# A nanobody and a surface adhesin, residue by residue

The target was a surface-adhesin E family protein from *Acinetobacter bereziniae*.

Target sequence: FNCMKKFIYILGVIVFCSEAAAKSDWLEMGRTDEFNYFINVPSVKNINVYGKPIIQAWIKMEIYNDITKDGLSVGDYSLLLYHINCEDETIGLKSSTDYKSNGKTLGRSLNYTYVEMKDVIPNSIGQGILSYGCAAIEYKNSK

Starting nanobody, numbered sequentially along the chain: EVQLVESGGGVVQPGGSLRLSCVASRIYFQFSVMAWYRQTPGNQRDWLATIFSGGATLYADSVKGRFTVSRDNAKNTVYLQMNSLRPEDTALYYCRDPNGNYWGQGTLVTVSS

Co-folded model of the target and the binder:
Amino acid sequence: FNCMKKFIYILGVIVFCSEAAAKSDWLEMGRTDEFNYFINVPSVKNINVYGKPIIQAWIKMEIYNDITKDGLSVGDYSLLLYHINCEDETIGLKSSTDYKSNGKTLGRSLNYTYVEMKDVIPNSIGQGILSYGCAAIEYKNSK
Amino acid sequence: EVQLVESGGGVVQPGGSLRLSCVASRIYFQFSVMAWYRQTPGNQRDWLATIFSGGATLYADSVKGRFTVSRDNAKNTVYLQMNSLRPEDTALYYCRDPNGNYWGQGTLVTVSS
């Protein structure tokens, strides 16, 4: 059975075909002791921040090893919106929102009007964000 | 910082295959990303394929299904397997880290009968 799960309307008849066939929007980047990190390649895009060409990327930070936190469990995650400057090799956090594994928000979010751009530390998650974002934008620009 | 040496180019007939190599002096395994590009005279470099540290890959539509990128971290080497080559694949081929500024001299591929 190889049916795409899509909702298709045909003259008042709803035909459901699943799109669940083997698509993931999140590319694994790497891990720290507690968190697994992913980048959403489809959503990577160029933006213009006060005349500067910046790349915007969504990062997921997911608990895979619950070492330190009460009330949080394996599978709970944060969605982080990063600004990336490939030429300067800097990144900055624009926003952050926390979620339970079922996708329900925990009501904790941050959003910065001004994004502080910082140099990346080699072999850190920040290096991963820079490297993966700058690679993903080439793919996106090719489409 | 990182030096890149491309090799494996040559002359091949249409429909043929070549395997390109890219040896880097240093690759950061956990987050290293390497990509292949090509350039014809008078044109901008075209992105072809990317391989991420975990082995995931992305391809430009023009080469998807014909080219395969792979990596051997023990050898600090990235490969581009090019199959079903066409005359329009004739170009100078480069590899590099997409977020860096490290262009090598490239390796020439000529596809002609």

All structures and binding changes described here were computed, not measured, and reflect how a predictive model judged each variant's interface.

## The CDR2 loop and target Tyr132

The first trial made two replacements in the starting nanobody, S53A/A56L. Binder Ser53 had hydrogen-bonded to target Tyr132, while binder Ala56 only grazed target Leu27. Once the pair was introduced, the predicted interaction weakened sharply. The variant could not be placed on the target with confidence. Losing the serine hydroxyl or crowding the loop with leucine could each have been responsible. The starting design remained the template, the best design so far and the basis for the next trial.

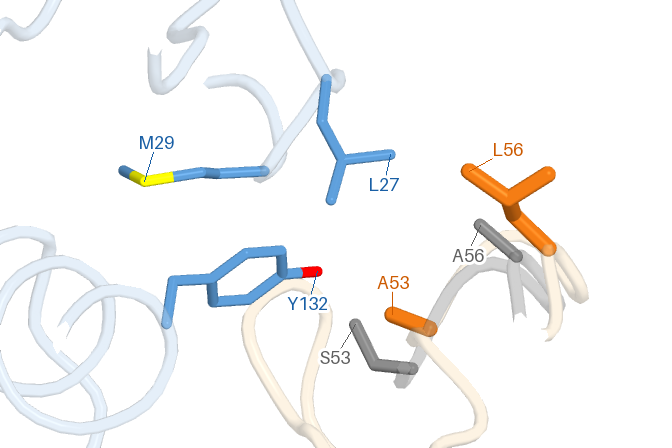
S53A/A56L near target Leu27, Met29 and Tyr132, with old side chains in gray, new ones in orange and target residues in blue. Throughout, dashed lines are the polar contacts of just the one model drawn; the text follows the consensus of the predictions, so the two can differ.

## CDR1 and the patch around target Asn123

F31S replaced a CDR1 phenylalanine that lay against target Met29, Asn123, Ser124, Ile125, Gln127 and Gly128. With the binder carrying this replacement, its affinity was expected to fall. Ser31 made no lasting contact and the binder shifted, probably because a small polar side chain could not cover the surface that the ring had.

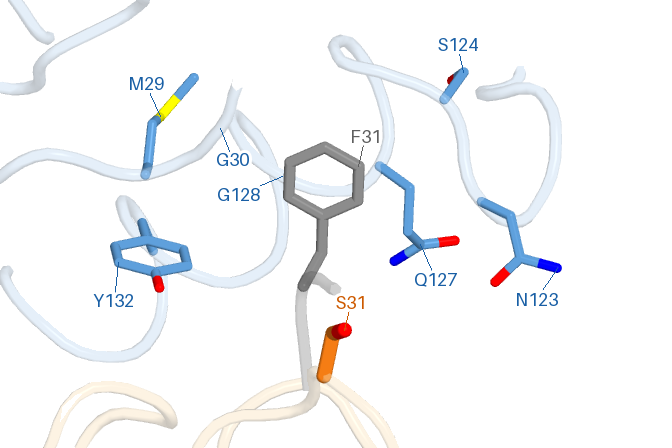
F31S among target residues including Met29, Asn123, Ser124 and Gly128.

The next trial, F31L, offered the same target patch a leucine in place of the ring. It greatly weakened predicted binding, and no reliable arrangement of the complex emerged. Hydrophobic character alone was apparently not enough, which suggested that the ring's flat shape or reach mattered.

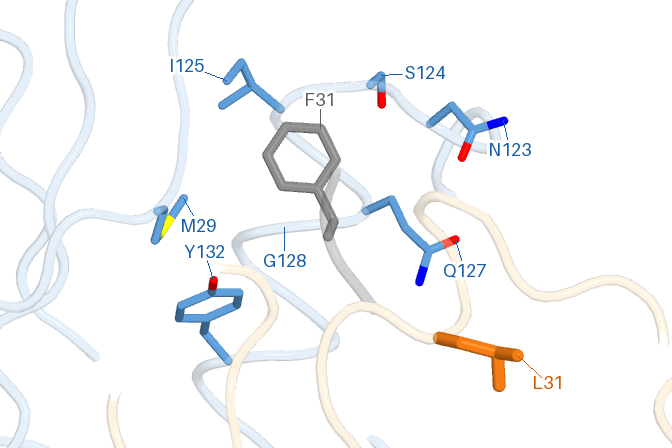
F31L laid onto the earlier design's pose, near target Met29, Asn123, Ile125 and Gly128.

F31H/F52Y changed that ring together with binder Phe52 in CDR2, which had rested on target Leu27, Tyr132 and Ala135. Swapped into the template, the pair impaired modelled binding. The nanobody settled in a different pose, with its His31 against target Leu80 and hydrogen-bonded to target Tyr82. Its Tyr52 met target Leu72, Asp98 and Leu106 and hydrogen-bonded to target Asp76. Two more polar rings may have suited the original site less well, and the new contacts evidently did not compensate.

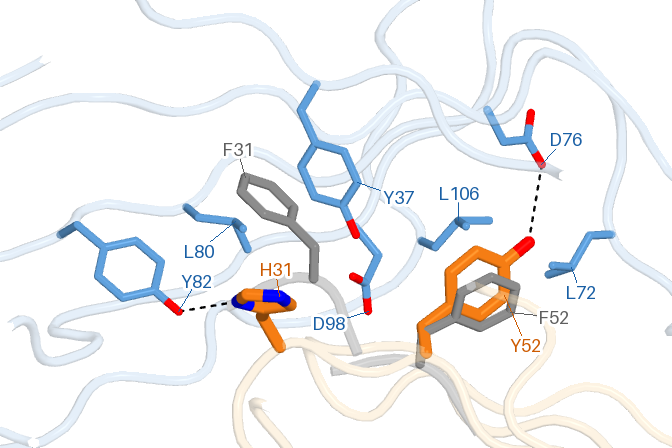
F31H/F52Y with the old binder laid onto the new pose, near target Leu72, Asp76, Leu80 and Tyr82.

## The edges of CDR2 and CDR1

A56G removed the methyl group from binder Ala56, the residue that brushed target Leu27. Once it was introduced, the computed interaction became much weaker. Gly56 still brushed that leucine, while binder Asp61 gained close contact with target Lys143 and binder Phe31 lost target Gln127. These small changes did not explain so large a drop, although glycine may have made the loop too flexible.

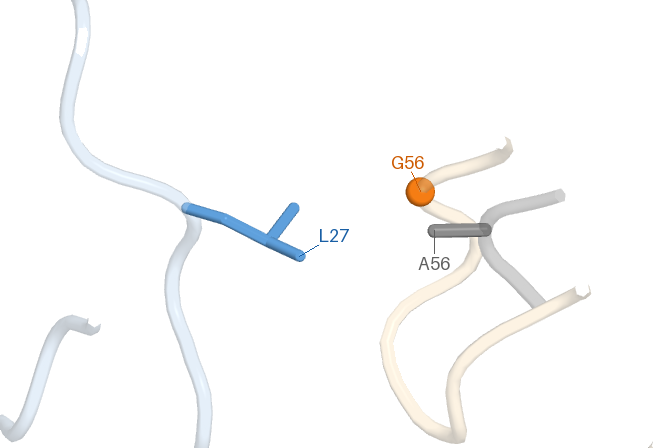
A56G beside target Leu27.

Y28E/A35P altered two CDR1 residues, neither of which had held a steady contact with the target. With both in the binder, its affinity was predicted to rise, and this variant became the template. Binder Glu28 lay against target Asn123, while Pro35 made no lasting contact. Binder Phe31 exchanged target Gln127 for Gly30, binder Asn99 gained a hydrogen bond to target Gln127, and binder Pro98 lost target Ala135. Glutamate may have suited its polar neighbour, or proline may have adjusted the backbone, but the trial could not separate the two.

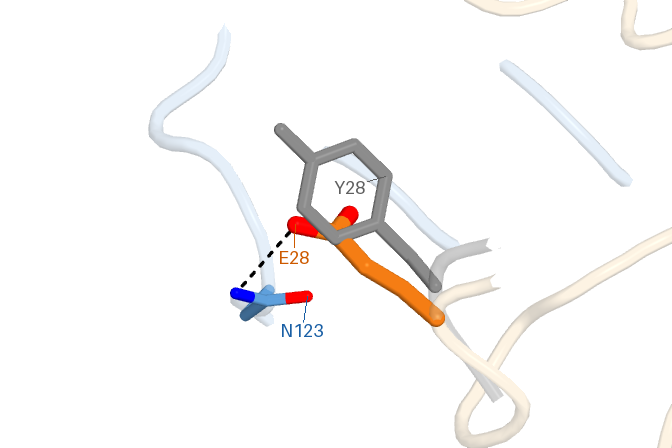
Y28E beside target Asn123.

E28Y/S53P restored tyrosine where binder Glu28 had met target Asn123. It also replaced binder Ser53, which in this template hydrogen-bonded to target Tyr132 through both backbone and side chain. The pair weakened predicted binding. Tyr28 still met the asparagine, but Pro53 only leaned on the target tyrosine, and binder Phe31 lost target Met29, Gly30 and Asn123. Proline has neither a hydroxyl nor a backbone NH, so the missing hydrogen bonds were a plausible cause, though not an isolated one.

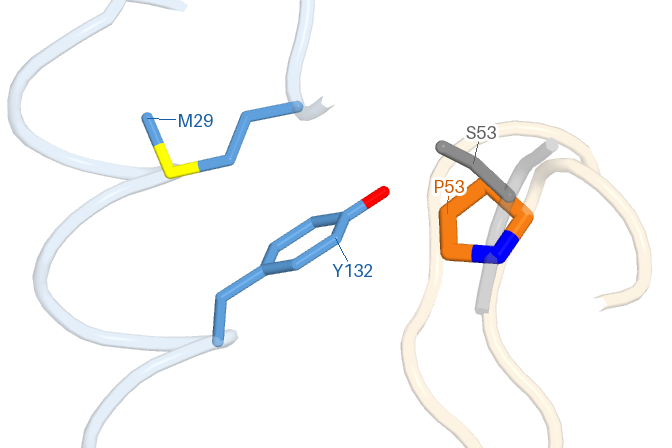
S53P near target Met29 and Tyr132.

## The helix face at target Tyr132 and Ala135

F52G/T57N removed the binder ring that covered target Leu27, Tyr132 and Ala135, and changed binder Thr57, which had no regular partner. Swapped into the template, these replacements severely impaired computed binding and left the binder's placement uncertain. The loss of a large nonpolar surface seemed the likelier cause, but a contribution from Asn57 could not be excluded.

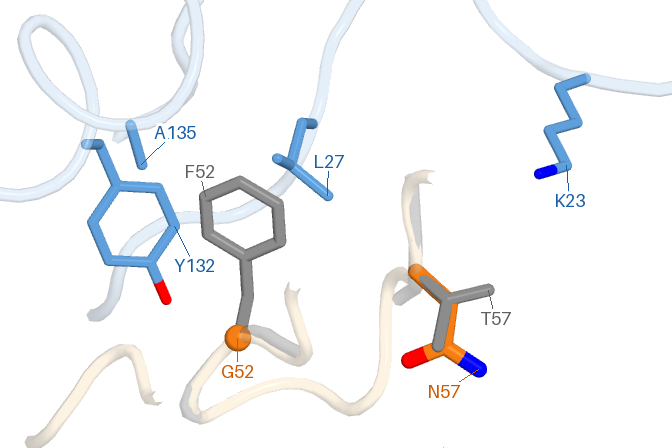
F52G/T57N laid onto the earlier design's pose, with target Lys23, Leu27, Tyr132 and Ala135.

F52Y/A56F added a hydroxyl to the same ring and put another ring where binder Ala56 had skimmed target Leu27. Once both were introduced, the modelled interaction weakened greatly. The binder adopted another pose, with its Tyr52 on target Leu72. Its Phe56 lay on target Asp98 and Leu106 and made a backbone hydrogen bond to the aspartate. Both variants containing F52Y had now relocated, hinting that the original site tolerated the hydroxyl poorly, although each carried a second replacement.

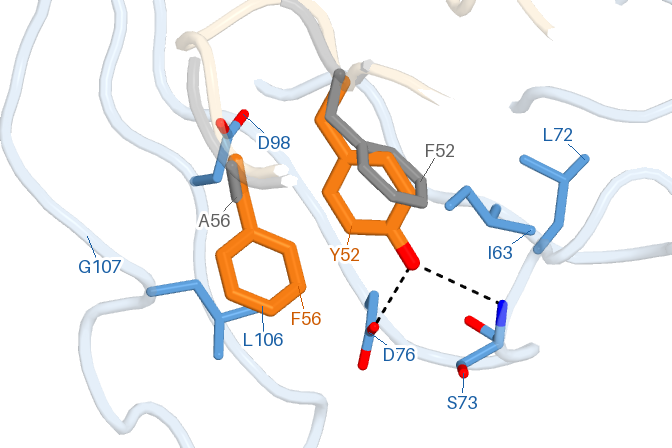
F52Y/A56F with the old binder laid onto the new pose, near target Leu72, Asp76, Asp98 and Leu106.

V33W enlarged a CDR1 valine that sat against target Ser131 and Tyr132. With tryptophan there, the binder's affinity was expected to fall steeply, and no dependable pose was found. Valine probably already filled the space against the helix, leaving no room for an indole ring.

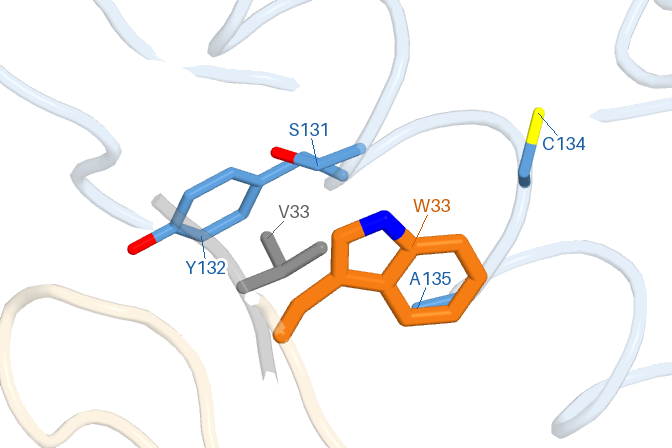
V33W with target Ser131, Tyr132, Cys134 and Ala135.

## CDR1 beside target Arg31 and Asn123

Q30S shortened binder Gln30, which had hydrogen-bonded to the backbone of target Arg31. The replacement weakened predicted binding. Ser30 lost that bond and only grazed target Asn123. Serine can form hydrogen bonds too, but in this pose it presumably lacked the reach.

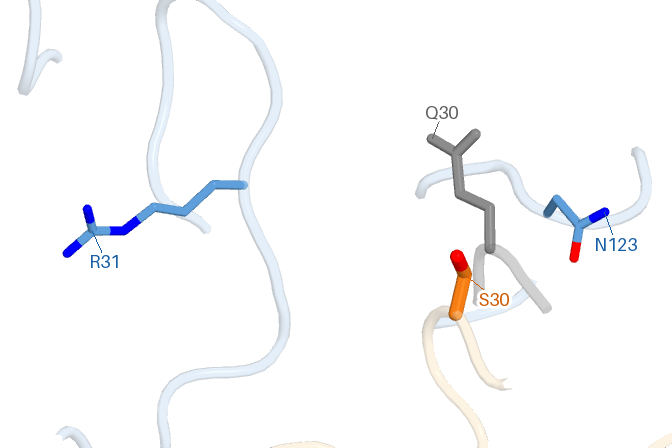
Q30S with target Arg31 and Asn123.

F31H was then tried alone, on a template whose Phe31 touched target Met29, Gly30, Asn123, Ser124, Ile125 and Gly128. Swapped in, histidine impaired modelled binding. His31 held no steady contact and the binder shifted, gaining a salt bridge from its Arg96 to target Glu138 and a backbone hydrogen bond from its Gly100 to target Glu89. The smaller, more polar ring was probably a poorer cover for this patch.

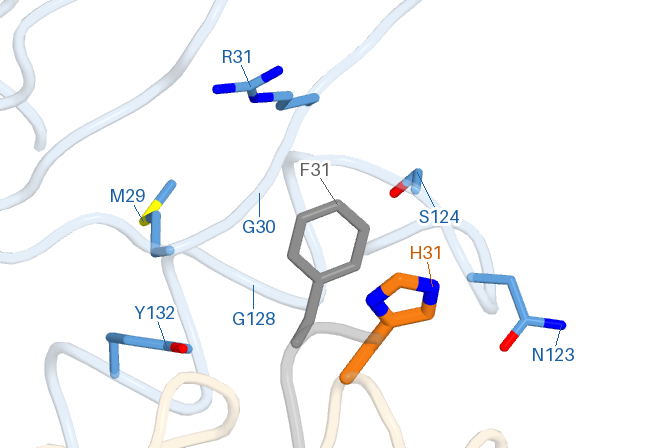
F31H among target residues including Met29, Gly30, Asn123 and Gly128.

F31Y kept the six-membered ring that covered those target residues and added a hydroxyl. Once it was introduced, the predicted interaction weakened. Binder Tyr31 made only glancing contact with target Tyr132. Binder Gly100 again bonded to target Glu89, but binder Asn99 lost its bond to target Gln127. With serine, leucine, histidine and tyrosine all disfavoured, the patch seemed to need both phenylalanine's shape and its lack of polarity.

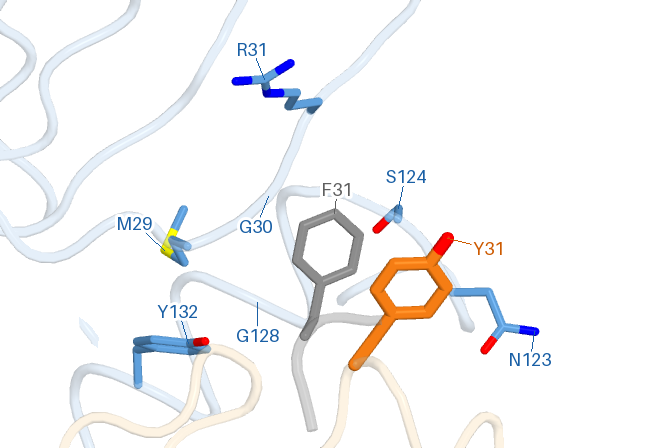
F31Y among target residues including Met29, Asn123, Gly128 and Tyr132.

E28F put a nonpolar ring in place of the binder glutamate next to target Asn123. With this replacement, the binder's affinity was predicted to hold about steady, and the template was kept. Phe28 found no lasting partner, and binder Phe31 also lost the target asparagine. Neither that contact nor the charge at position 28 appeared essential.

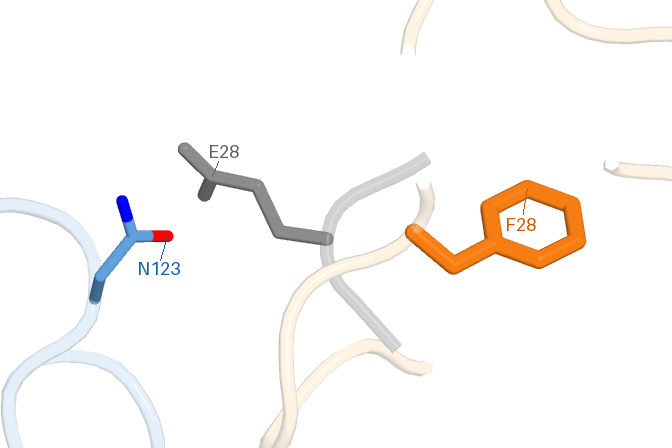
E28F beside target Asn123.

## CDR3, CDR1 and the helix around target Ser131

P98F replaced a CDR3 proline that only just reached target Glu89. It strengthened predicted binding, and the variant became the template. Binder Phe98 lay against target Ser131, Cys134 and Ala135. The pose shifted, and binder Phe31 gave up target Met29, Gly30 and Ser124. Small side chains on a helix leave a shallow surface that a ring can cover, and burying it probably outweighed the losses in CDR1.

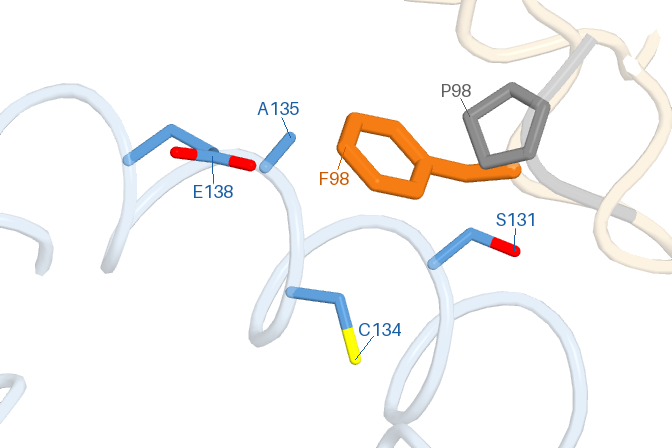
P98F with target Ser131, Cys134, Ala135 and Glu138.

Q30S/P35A repeated the earlier serine replacement and returned binder position 35 to alanine. In the shifted template, neither Gln30 nor Pro35 had a steady target contact. Swapped in together, the replacements boosted computed binding and were carried forward. Neither new residue engaged the target, but binder Arg96 gained a salt bridge to target Glu138 and binder Phe98 a backbone hydrogen bond to target Ser131. The benefit was probably indirect and could not be assigned to either replacement. Q30S had been unfavourable earlier, but here the glutamine no longer had a hydrogen bond to the target to lose.

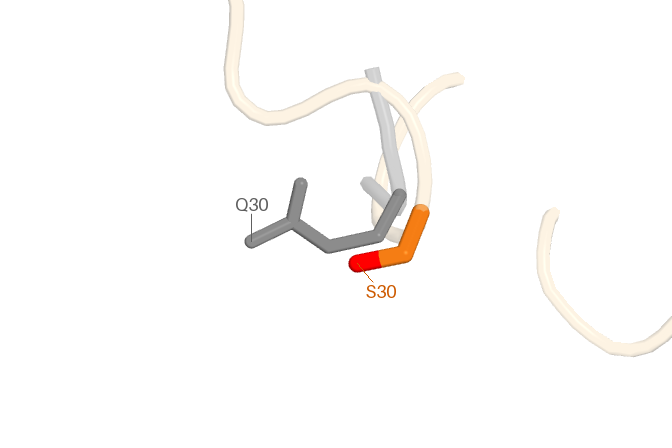
Q30S, with no target residue close enough to be drawn.

G100S added a side chain to a CDR3 glycine that lightly touched target Glu89 and Gln127. Once it was introduced, the predicted interaction persisted essentially unaltered, and the template stayed as it was. Ser100 made no steady contact, suggesting that those light touches had contributed little.

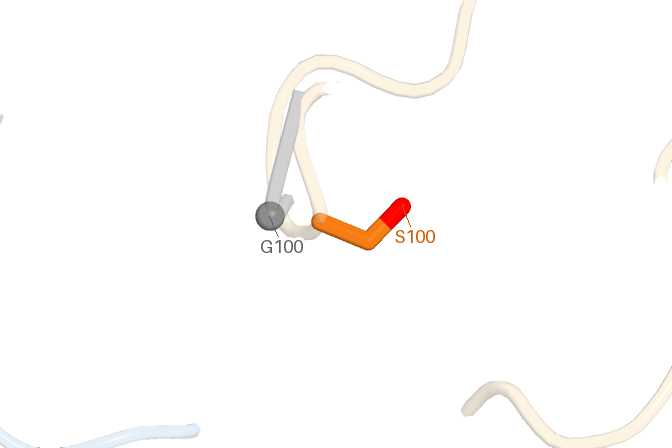
G100S with the old binder laid onto the new pose and no target residue near enough to be drawn.

## The interface as a whole

The best design carried Y28E/Q30S/P98F relative to the start. Its predicted binding was far better, and its interface was modelled with confidence.

Final sequence: EVQLVESGGGVVQPGGSLRLSCVASRIEFSFSVMAWYRQTPGNQRDWLATIFSGGATLYADSVKGRFTVSRDNAKNTVYLQMNSLRPEDTALYYCRDFNGNYWGQGTLVTVSS

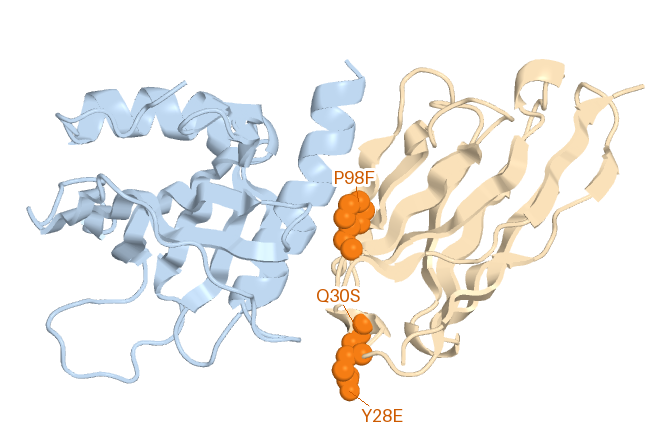
The final complex, with the target in pale blue, the binder in pale orange and the side chains that differ from the start as orange spheres.

The predictions favoured a binder that covered the target helix from Gln127 to Ser142 with well-fitted nonpolar side chains. That meant phenylalanine at binder position 98 over target Ser131, Cys134 and Ala135, another at 52 against target Leu27, Tyr132 and Ala135, and a compact valine at 33. Binder Trp47 and Leu58, which were never varied, covered the region around target Tyr139.

Polar contacts surrounded this surface. Binder Ser53 hydrogen-bonded to target Tyr132, and both variants that replaced it fared worse, though each had a second change. Among the untested positions, binder Asn99 bonded to target Ser131, binder Tyr37 and Arg96 engaged target Glu138, and binder Asp61 paired with target Lys143.

The predictions disfavoured tryptophan at binder position 33, glycine at 56, and every pair that altered Phe52 or enlarged Ala56. They also preferred phenylalanine at 31 to each alternative tried, although those trials preceded P98F and the ring had no steady contact in the final complex. Positions 28 and 100 appeared more tolerant, while the value of glutamine at 30 seemed to depend on the pose, so a preference seen in one pose deserved checking again once the binder had moved.